User: Which surface does this 65-residue minibinder cover on small ribosomal subunit protein bS6, from unclassified Ignavibacteriota?

Target: MAERRRYETTLIINAALEDQEIDAVVSKVTKYIEDNGGEVENIKNAGRRRLAYPINKKYNGCYVHIQFLASSEFQTIYNKFLILEDTILRHLNLDLPDAMIEYRKQRDLEAGKVSTEKVEEKS

Starting binder: GKKERMARAIFKELMRRAGLSKKKRKRIRKNKKEILRKGVKALEKQGLNYFEAWDFMRELILEAQ

Structure prediction before any mutation:
């Protein structure tokens, strides 16, 4: 019935959690996606960083990006699921264009040739 | 940098045109697809490639909601 589309969820997770607890939150989200007929394609933990504004008196968050296939009908129940997760400070669900996947693959291959530790250069 | 400042300026203008308060988080979420589409198009007109523009707008929408 519903055609699957590619989406990306960006999560800001409570950074006070241990890394393993953050992984458990991510696993809970990916399991929910898959239990409802979706297919997780990629997970990128972008790391802990300081928030521009505090969220519930928290000043840091862990950013995680999840790419998946799902029907558009799933998005409503998925948003409700994410809202109820106290460890998730913010979430954003967007359609992910197929061309973005190809762009990111090429970018990651190029970064593999050049150190991805370029963050050290900003000092 | 320059691209980030440009993206932020365009985001602010889109919010103003849509009649959205920057403190109305739920309304920003309801309009996220339109804000993304318009912002990416505006940034492309300023010289950013589609992919850069998409990533900038995603971060701004997440930050504002």
């Amino acid at each position: 019935m519903a055609e699957r589309r590619r989406y990306e969820t960006t999560l800001i997770i409570n950074a006070a959690l241990e890394d393993q607890e953050i992984d458990a939150v991510v696993s809970k989200v990916t399991k929910y996606i898959e239990d409802n007929g979706g297919e997780v394609e990629n997970i990128k933990n972008a790391g802990r960083r300081r928030l521009a504004y505090p969220i519930n008196k928290k000043y840091n968050g862990c950013y995680v990006h999840i790419q998946f296939l799902a029907s558009s009908e799933f998005q409503t129940i998925y948003n409700k699921f994410l809202i109820l997760e106290d460890t998730i400070l913010r979430h954003l669900n967007l359609d992910l264009p197929d061309a973005m996947i190809e762009y990111r693959k090429q970018r990651d291959l190029e970064a593999g040739k050049v150190s991805t530790e370029k963050v050290e250069e900003k000092s | 940098g320059k691209k980030e400042r440009m993206a932020r300026a365009i985001f602010k203008e889109l919010m103003r045109r849509a009649g959205l308060s920057k403190k109305k988080r739920k309304r920003i979420r309801k309009n996220k697809k339109e804000i993304l589409r318009k912002g990416v198009k505006a940034l492309e007109k300023q010289g950013l490639n589609y992919f850069e523009a998409w990533d900038f707008m995603r971060e701004l929408i997440l930050e504002a909601q």

Model: The site spans the target's strands, nearby loops and helical residues, though the starting binder has no reliable placement. Every structure and binding effect here is computed, not measured.

User: Take each binder mutant against the working design, the best so far. After D55A, does binding go down?

Model: Yes, it is predicted to. An acid leaves the binder's third helix, but neither version docks convincingly, so contacts cannot explain why.

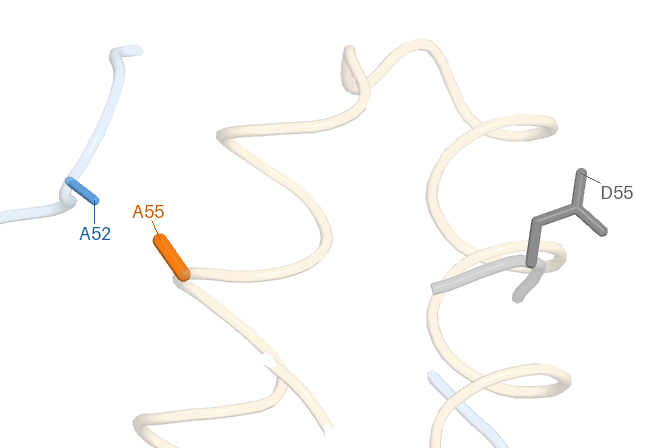
D55A, old binder overlaid on the new pose, with the old side chain gray, the new orange and target A52 blue. Only one of the repeated predictions is pictured each time, with dashes for its possible hydrogen bonds; the text follows the consensus of the predictions, so the two can differ.

User: Should G19N/D55E/E63L go into affinity maturation?

Model: Yes, predicted binding rises sharply, making this the working design. A defined pose appears: E55 lies against target M100 and forms salt bridges with R104 and R107, while L63's backbone hydrogen-bonds to target Y53. N19, in a loop, has no lasting partner. No swap can be credited alone.

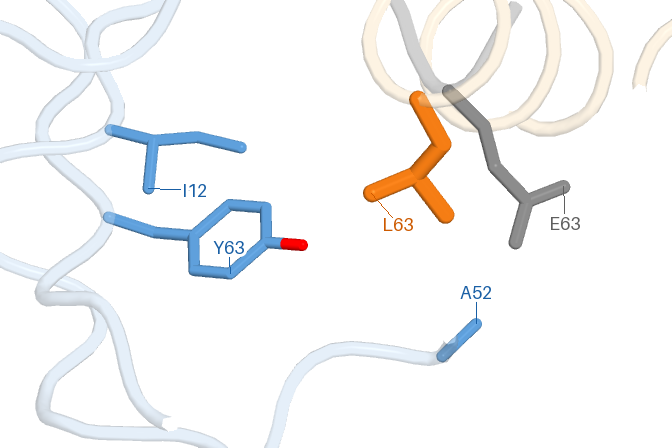
E63L with target I12, A52 and Y63.

User: Does F51Y improve complementarity?

Model: No, modelled binding worsens. Either ring, on the third helix, meets target A99, M100 and Y103. The added hydroxyl may suit this largely nonpolar patch poorly.

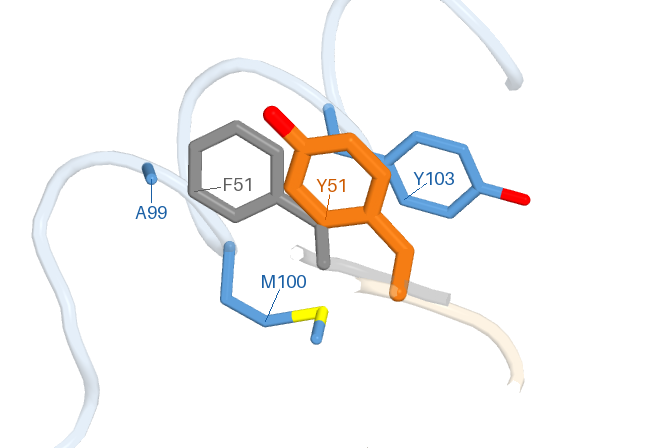
F51Y with target A99, M100 and Y103.

User: Does binding fall after L43A?

Model: No, it is predicted to rise greatly, and the swap stays. Neither side chain on the second helix holds the target, so the effect is presumably indirect. Binder L14 gains target L94 and R17 hydrogen-bonds to target D95, while binder R25 leaves the similarly charged target R90.

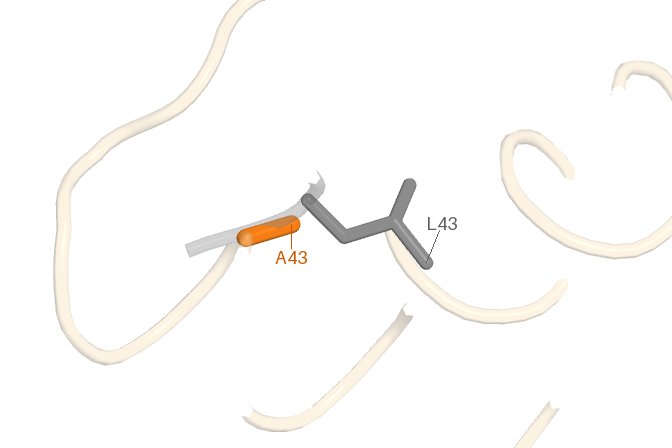
L43A, old binder overlaid on the new pose, with no target residue near enough to draw.

User: Is L14I/W54N/L62A worth carrying forward?

Model: No, predicted binding collapses, and no dependable pose remains. Previously L14 met target L94, W54 covered L94, P97 and M100, and L62 lay across the target's strands. This mutant cannot separate the three effects.

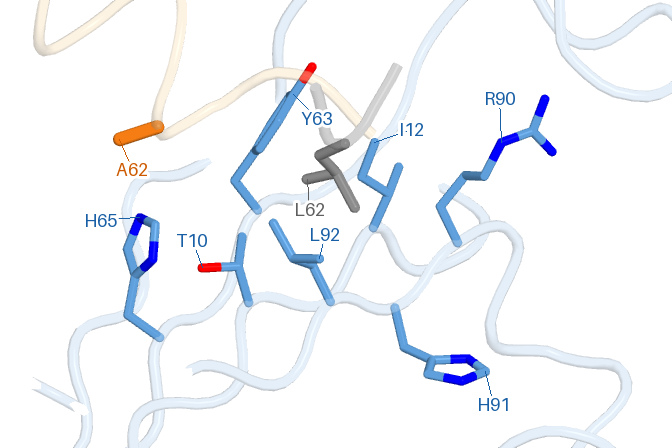
L62A, mutant overlaid on the earlier pose, with target T10, I12, Y63, H65, R90, H91 and L92.

User: Does R17I make a better fit?

Model: No, computed binding is much worse. On the first helix, R17 hydrogen-bonds and pairs its charge with target D95, and rests against P97. Isoleucine cannot form that salt bridge and ends up at target Y53, while binder L14 and N19 lose their partners.

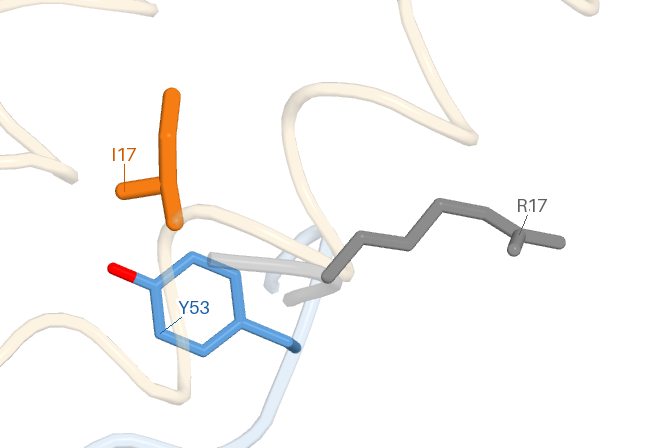
R17I, old binder overlaid on the new pose, with target Y53.

User: Does L62A by itself weaken binding?

Model: No, predicted binding improves, so it joins the working design. Alanine keeps target T10 and L92 but gives up I12, R90 and H91. Binder W54 gains target L96, and R58 engages target E8 and H65, suggesting that less bulk lets the third helix seat better. The earlier collapse therefore probably involves L14I, W54N or both.

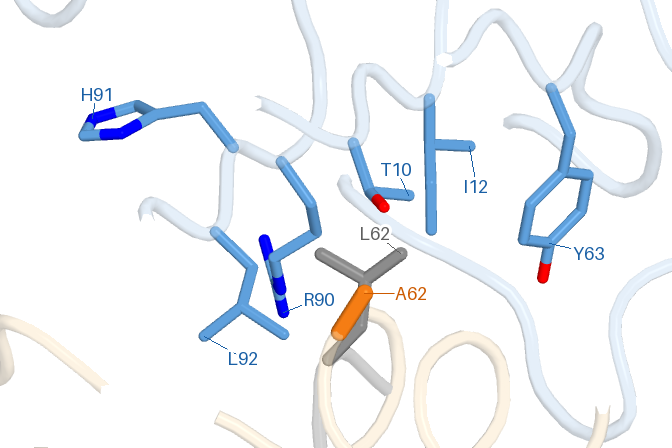
L62A with target T10, I12, Y63, R90, H91 and L92.

User: Should Q65E be included?

Model: No, it looks very damaging to predicted binding. The terminal glutamine hydrogen-bonds with target R90 and the backbone of H91. Glutamate trades those bonds for a salt bridge to R90, and binder L14 and R17 lose contacts. Glutamine's ability to donate a hydrogen bond may matter more than the charge pair.

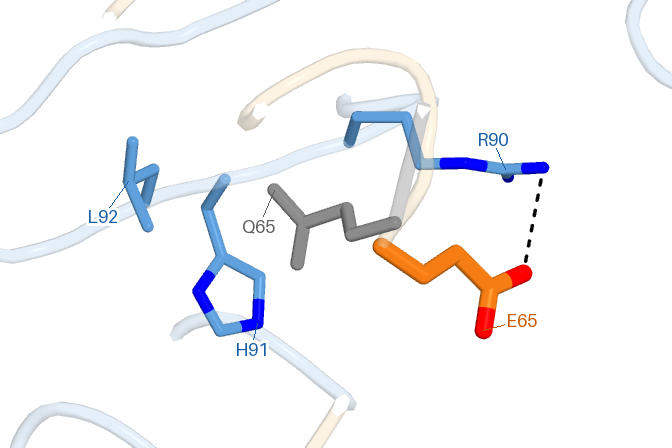
Q65E with target R90, H91 and L92.

User: Is the interface better matched with R17E?

Model: No, modelled binding drops steeply. The arginine's hold on target D95 and P97 disappears, and glutamate finds no stable partner. Like the isoleucine result, this suggests D95 favors a positive neighbor.

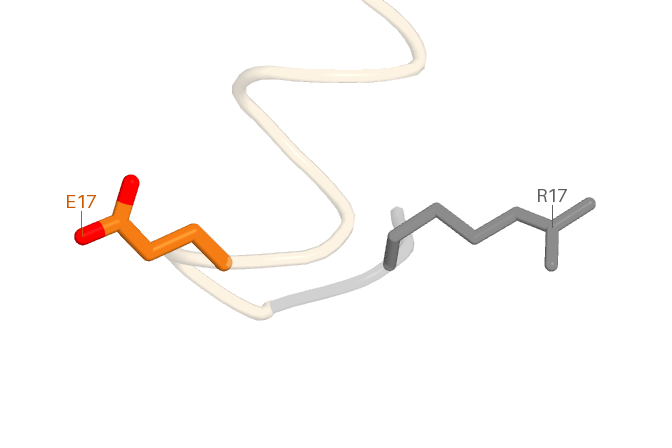
R17E, old binder overlaid on the new pose, with no target residue in range.

User: After F51N, is binding lower?

Model: Yes, far lower in the prediction. Asparagine loses the ring's contacts with target A99, M100 and Y103, and binder R17's salt bridge goes too. Together with tyrosine, it points to a preference for a large, wholly nonpolar group.

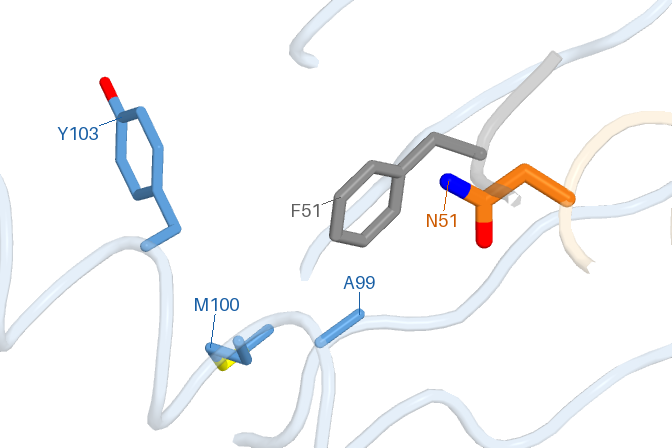
F51N with target A99, M100 and Y103.

User: Does E13R belong in the maturation round?

Model: It is optional; predicted binding seems unaffected, so the working design stands. This first-helix glutamate only grazes target P97, and arginine makes no persistent contact, which probably explains the tolerance.

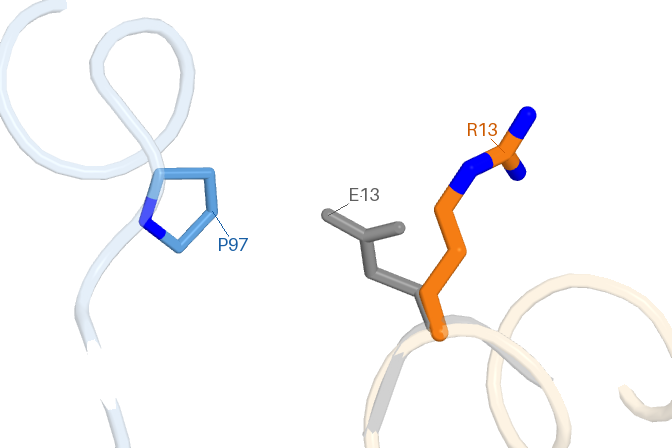
E13R with target P97.

User: Does L14F/A18G/R58Q improve complementarity?

Model: No, computed binding worsens greatly. The binder moves, leaving F14 and G18 brushing target A52, and R17 releases target D95. Q58 hydrogen-bonds to target E8 but lacks arginine's salt bridge there and its bond to H65. Blame cannot be divided from this mutant.

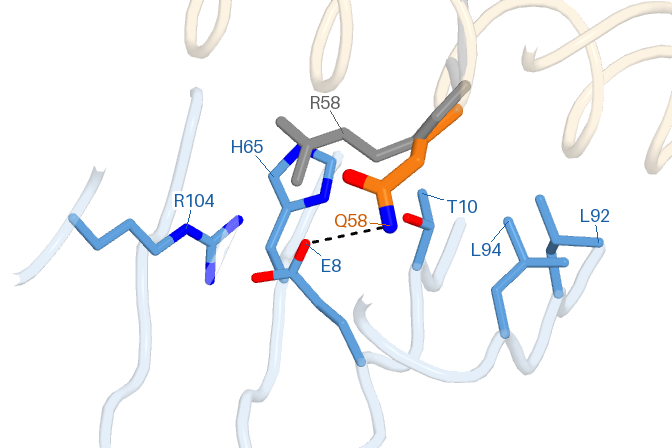
R58Q with target E8, T10, H65, L92, L94 and R104.

User: Does binding go down with A18G alone?

Model: Yes, sharply, by prediction. The loop alanine only skims target L92, N93 and L94, yet with glycine even that is gone, and binder L14 and R17 lose contacts. Extra flexibility may unsettle this stretch. The swap could account for the preceding loss, leaving L14F and R58Q unresolved.

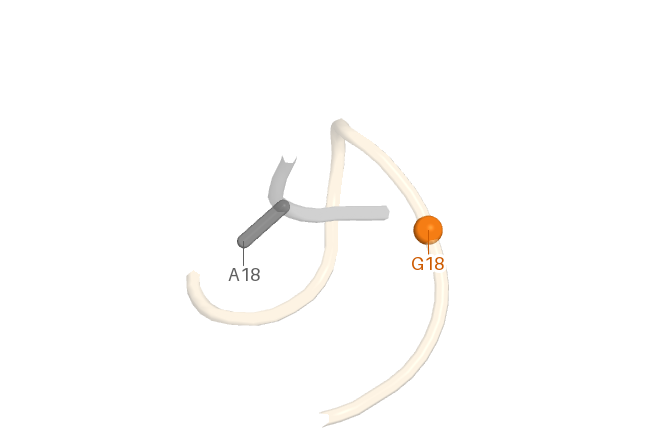
A18G, old binder overlaid on the new pose, with no target residue close enough to show.

User: Should W54H go forward?

Model: No, it is expected to undermine binding severely. Tryptophan spans target L94, L96, P97 and M100. The smaller, more polar histidine holds none of them, and the binder docks differently.

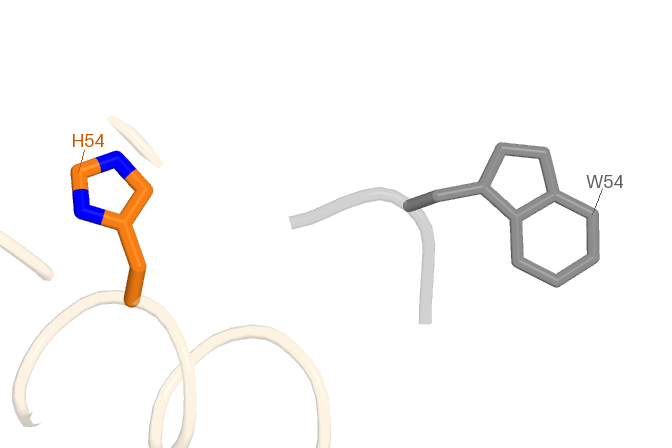
W54H, old binder overlaid on the new pose, with no target residue within drawing distance.

User: Does the reversion L63E improve the fit?

Model: No, predicted binding is about level, and leucine stays. It nestles among target I12, L51, A52, Y53 and I55. Glutamate keeps L51 and A52 and hydrogen-bonds to target Y63 and the A52 backbone, perhaps compensating for lost nonpolar contact.

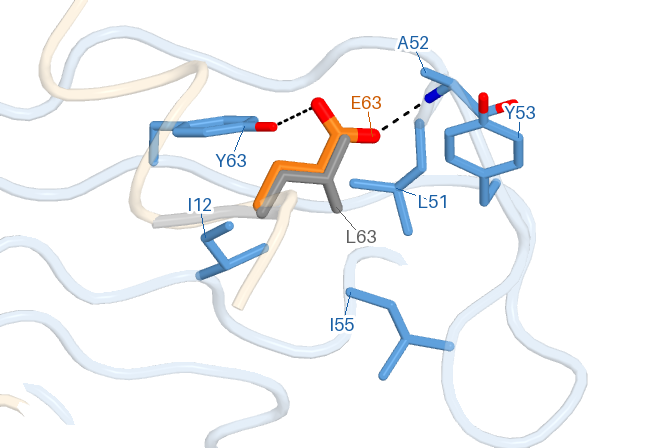
L63E with target I12, L51, A52, Y53, I55 and Y63.

User: Does I61F reduce binding?

Model: Yes, the predicted loss is large. Isoleucine on the third helix leans against target L92, whereas the mutant has no trustworthy docking. The ring may be too bulky for that space.

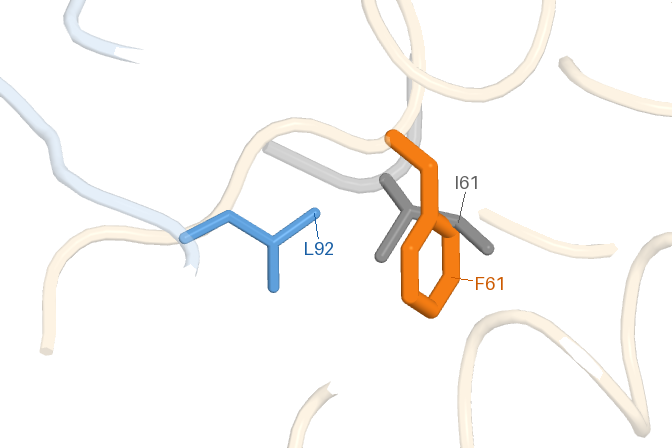
I61F, mutant overlaid on the earlier pose, with target L92.

User: Is W54M one to keep?

Model: No, modelled binding suffers badly. Of tryptophan's partners, methionine retains only target M100, and binder R17 and R58 lose contacts too. Being hydrophobic seems insufficient; the broad ring probably matters.

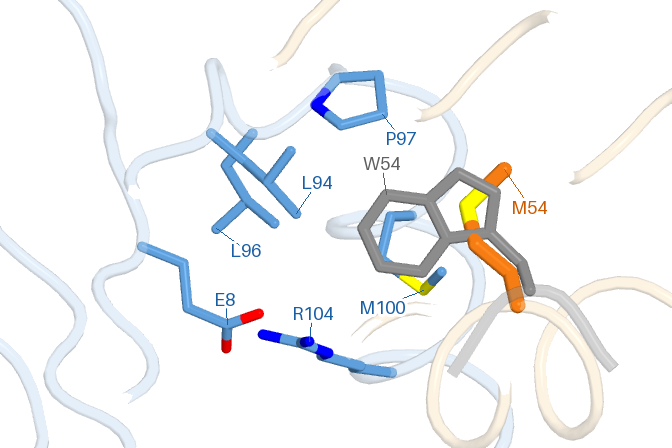
W54M with target E8, L94, L96, P97, M100 and R104.

User: Does E59D complement the target better?

Model: No, computed binding is essentially unchanged, so glutamate remains. The shorter aspartate keeps target Y63 but loses H65 and the salt bridge to R49. Those contacts appear dispensable, though binder R17's extra hydrogen bond to target D95 may offset them.

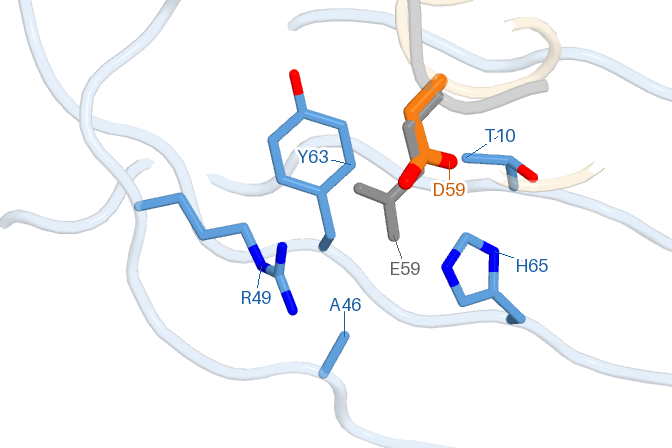
E59D with target T10, A46, R49, Y63 and H65.

User: After E52S/A62G/L63Q, does binding decline?

Model: Yes, it is predicted to. Binder position 52 just brushes target Y103 either way. Q63 loses target I12 and I55 but adds hydrogen bonds, while G62 has only faint contacts where alanine sat against target T10 and L92. Glycine may also loosen the helix, but its effect is not isolated.

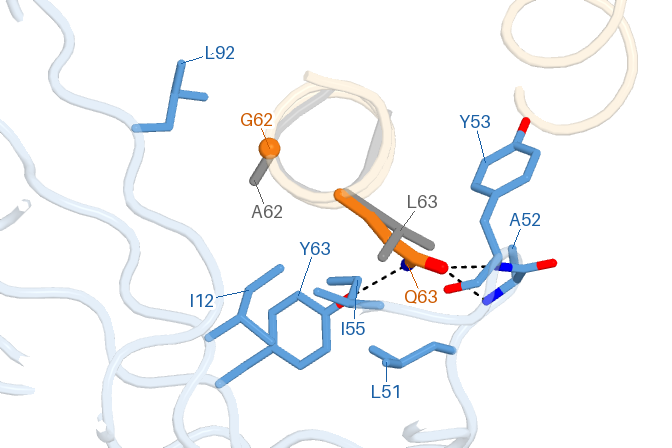
L63Q and A62G with target I12, L51, A52, Y53, I55, Y63 and L92.

User: Which design comes out best, and what does this target want?

Model: The best carries G19N/L43A/D55E/L62A/E63L, with a confidently modelled interface and far better predicted binding than the start.

Final binder: GKKERMARAIFKELMRRANLSKKKRKRIRKNKKEILRKGVKAAEKQGLNYFEAWEFMRELIALAQ

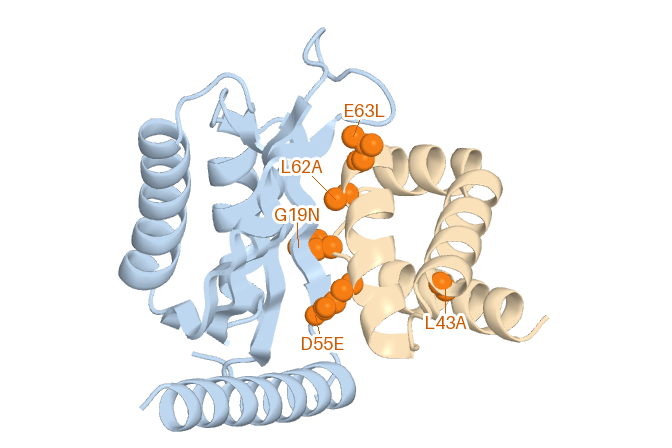
The final complex, target pale blue and binder pale orange, with side chains changed from the start as orange spheres.

The predictions favor large aromatics on the binder's third helix: F51 against target A99, M100 and Y103, and W54 across L94, L96, P97 and M100. They favor compact alanine at binder 62, isoleucine at 61 beside target L92, neutral glutamine at 65 and alanine at the noncontacting position 43.

Binder R17 supplies a positive partner for target D95, with A18 apparently steadying the stretch where N19 bonds backbone to backbone with target N93. Binder E55 pairs with target R104 and R107, and R58 with target E8, although the worth of those pairs is not isolated. Binder positions 13, 59 and 63 tolerate the single swaps tried.

The predictions argue against smaller or more polar groups at binder 51 and 54, extra bulk at 61 or 62, glycine at 18, an acid at 65 and losing the positive charge at 17.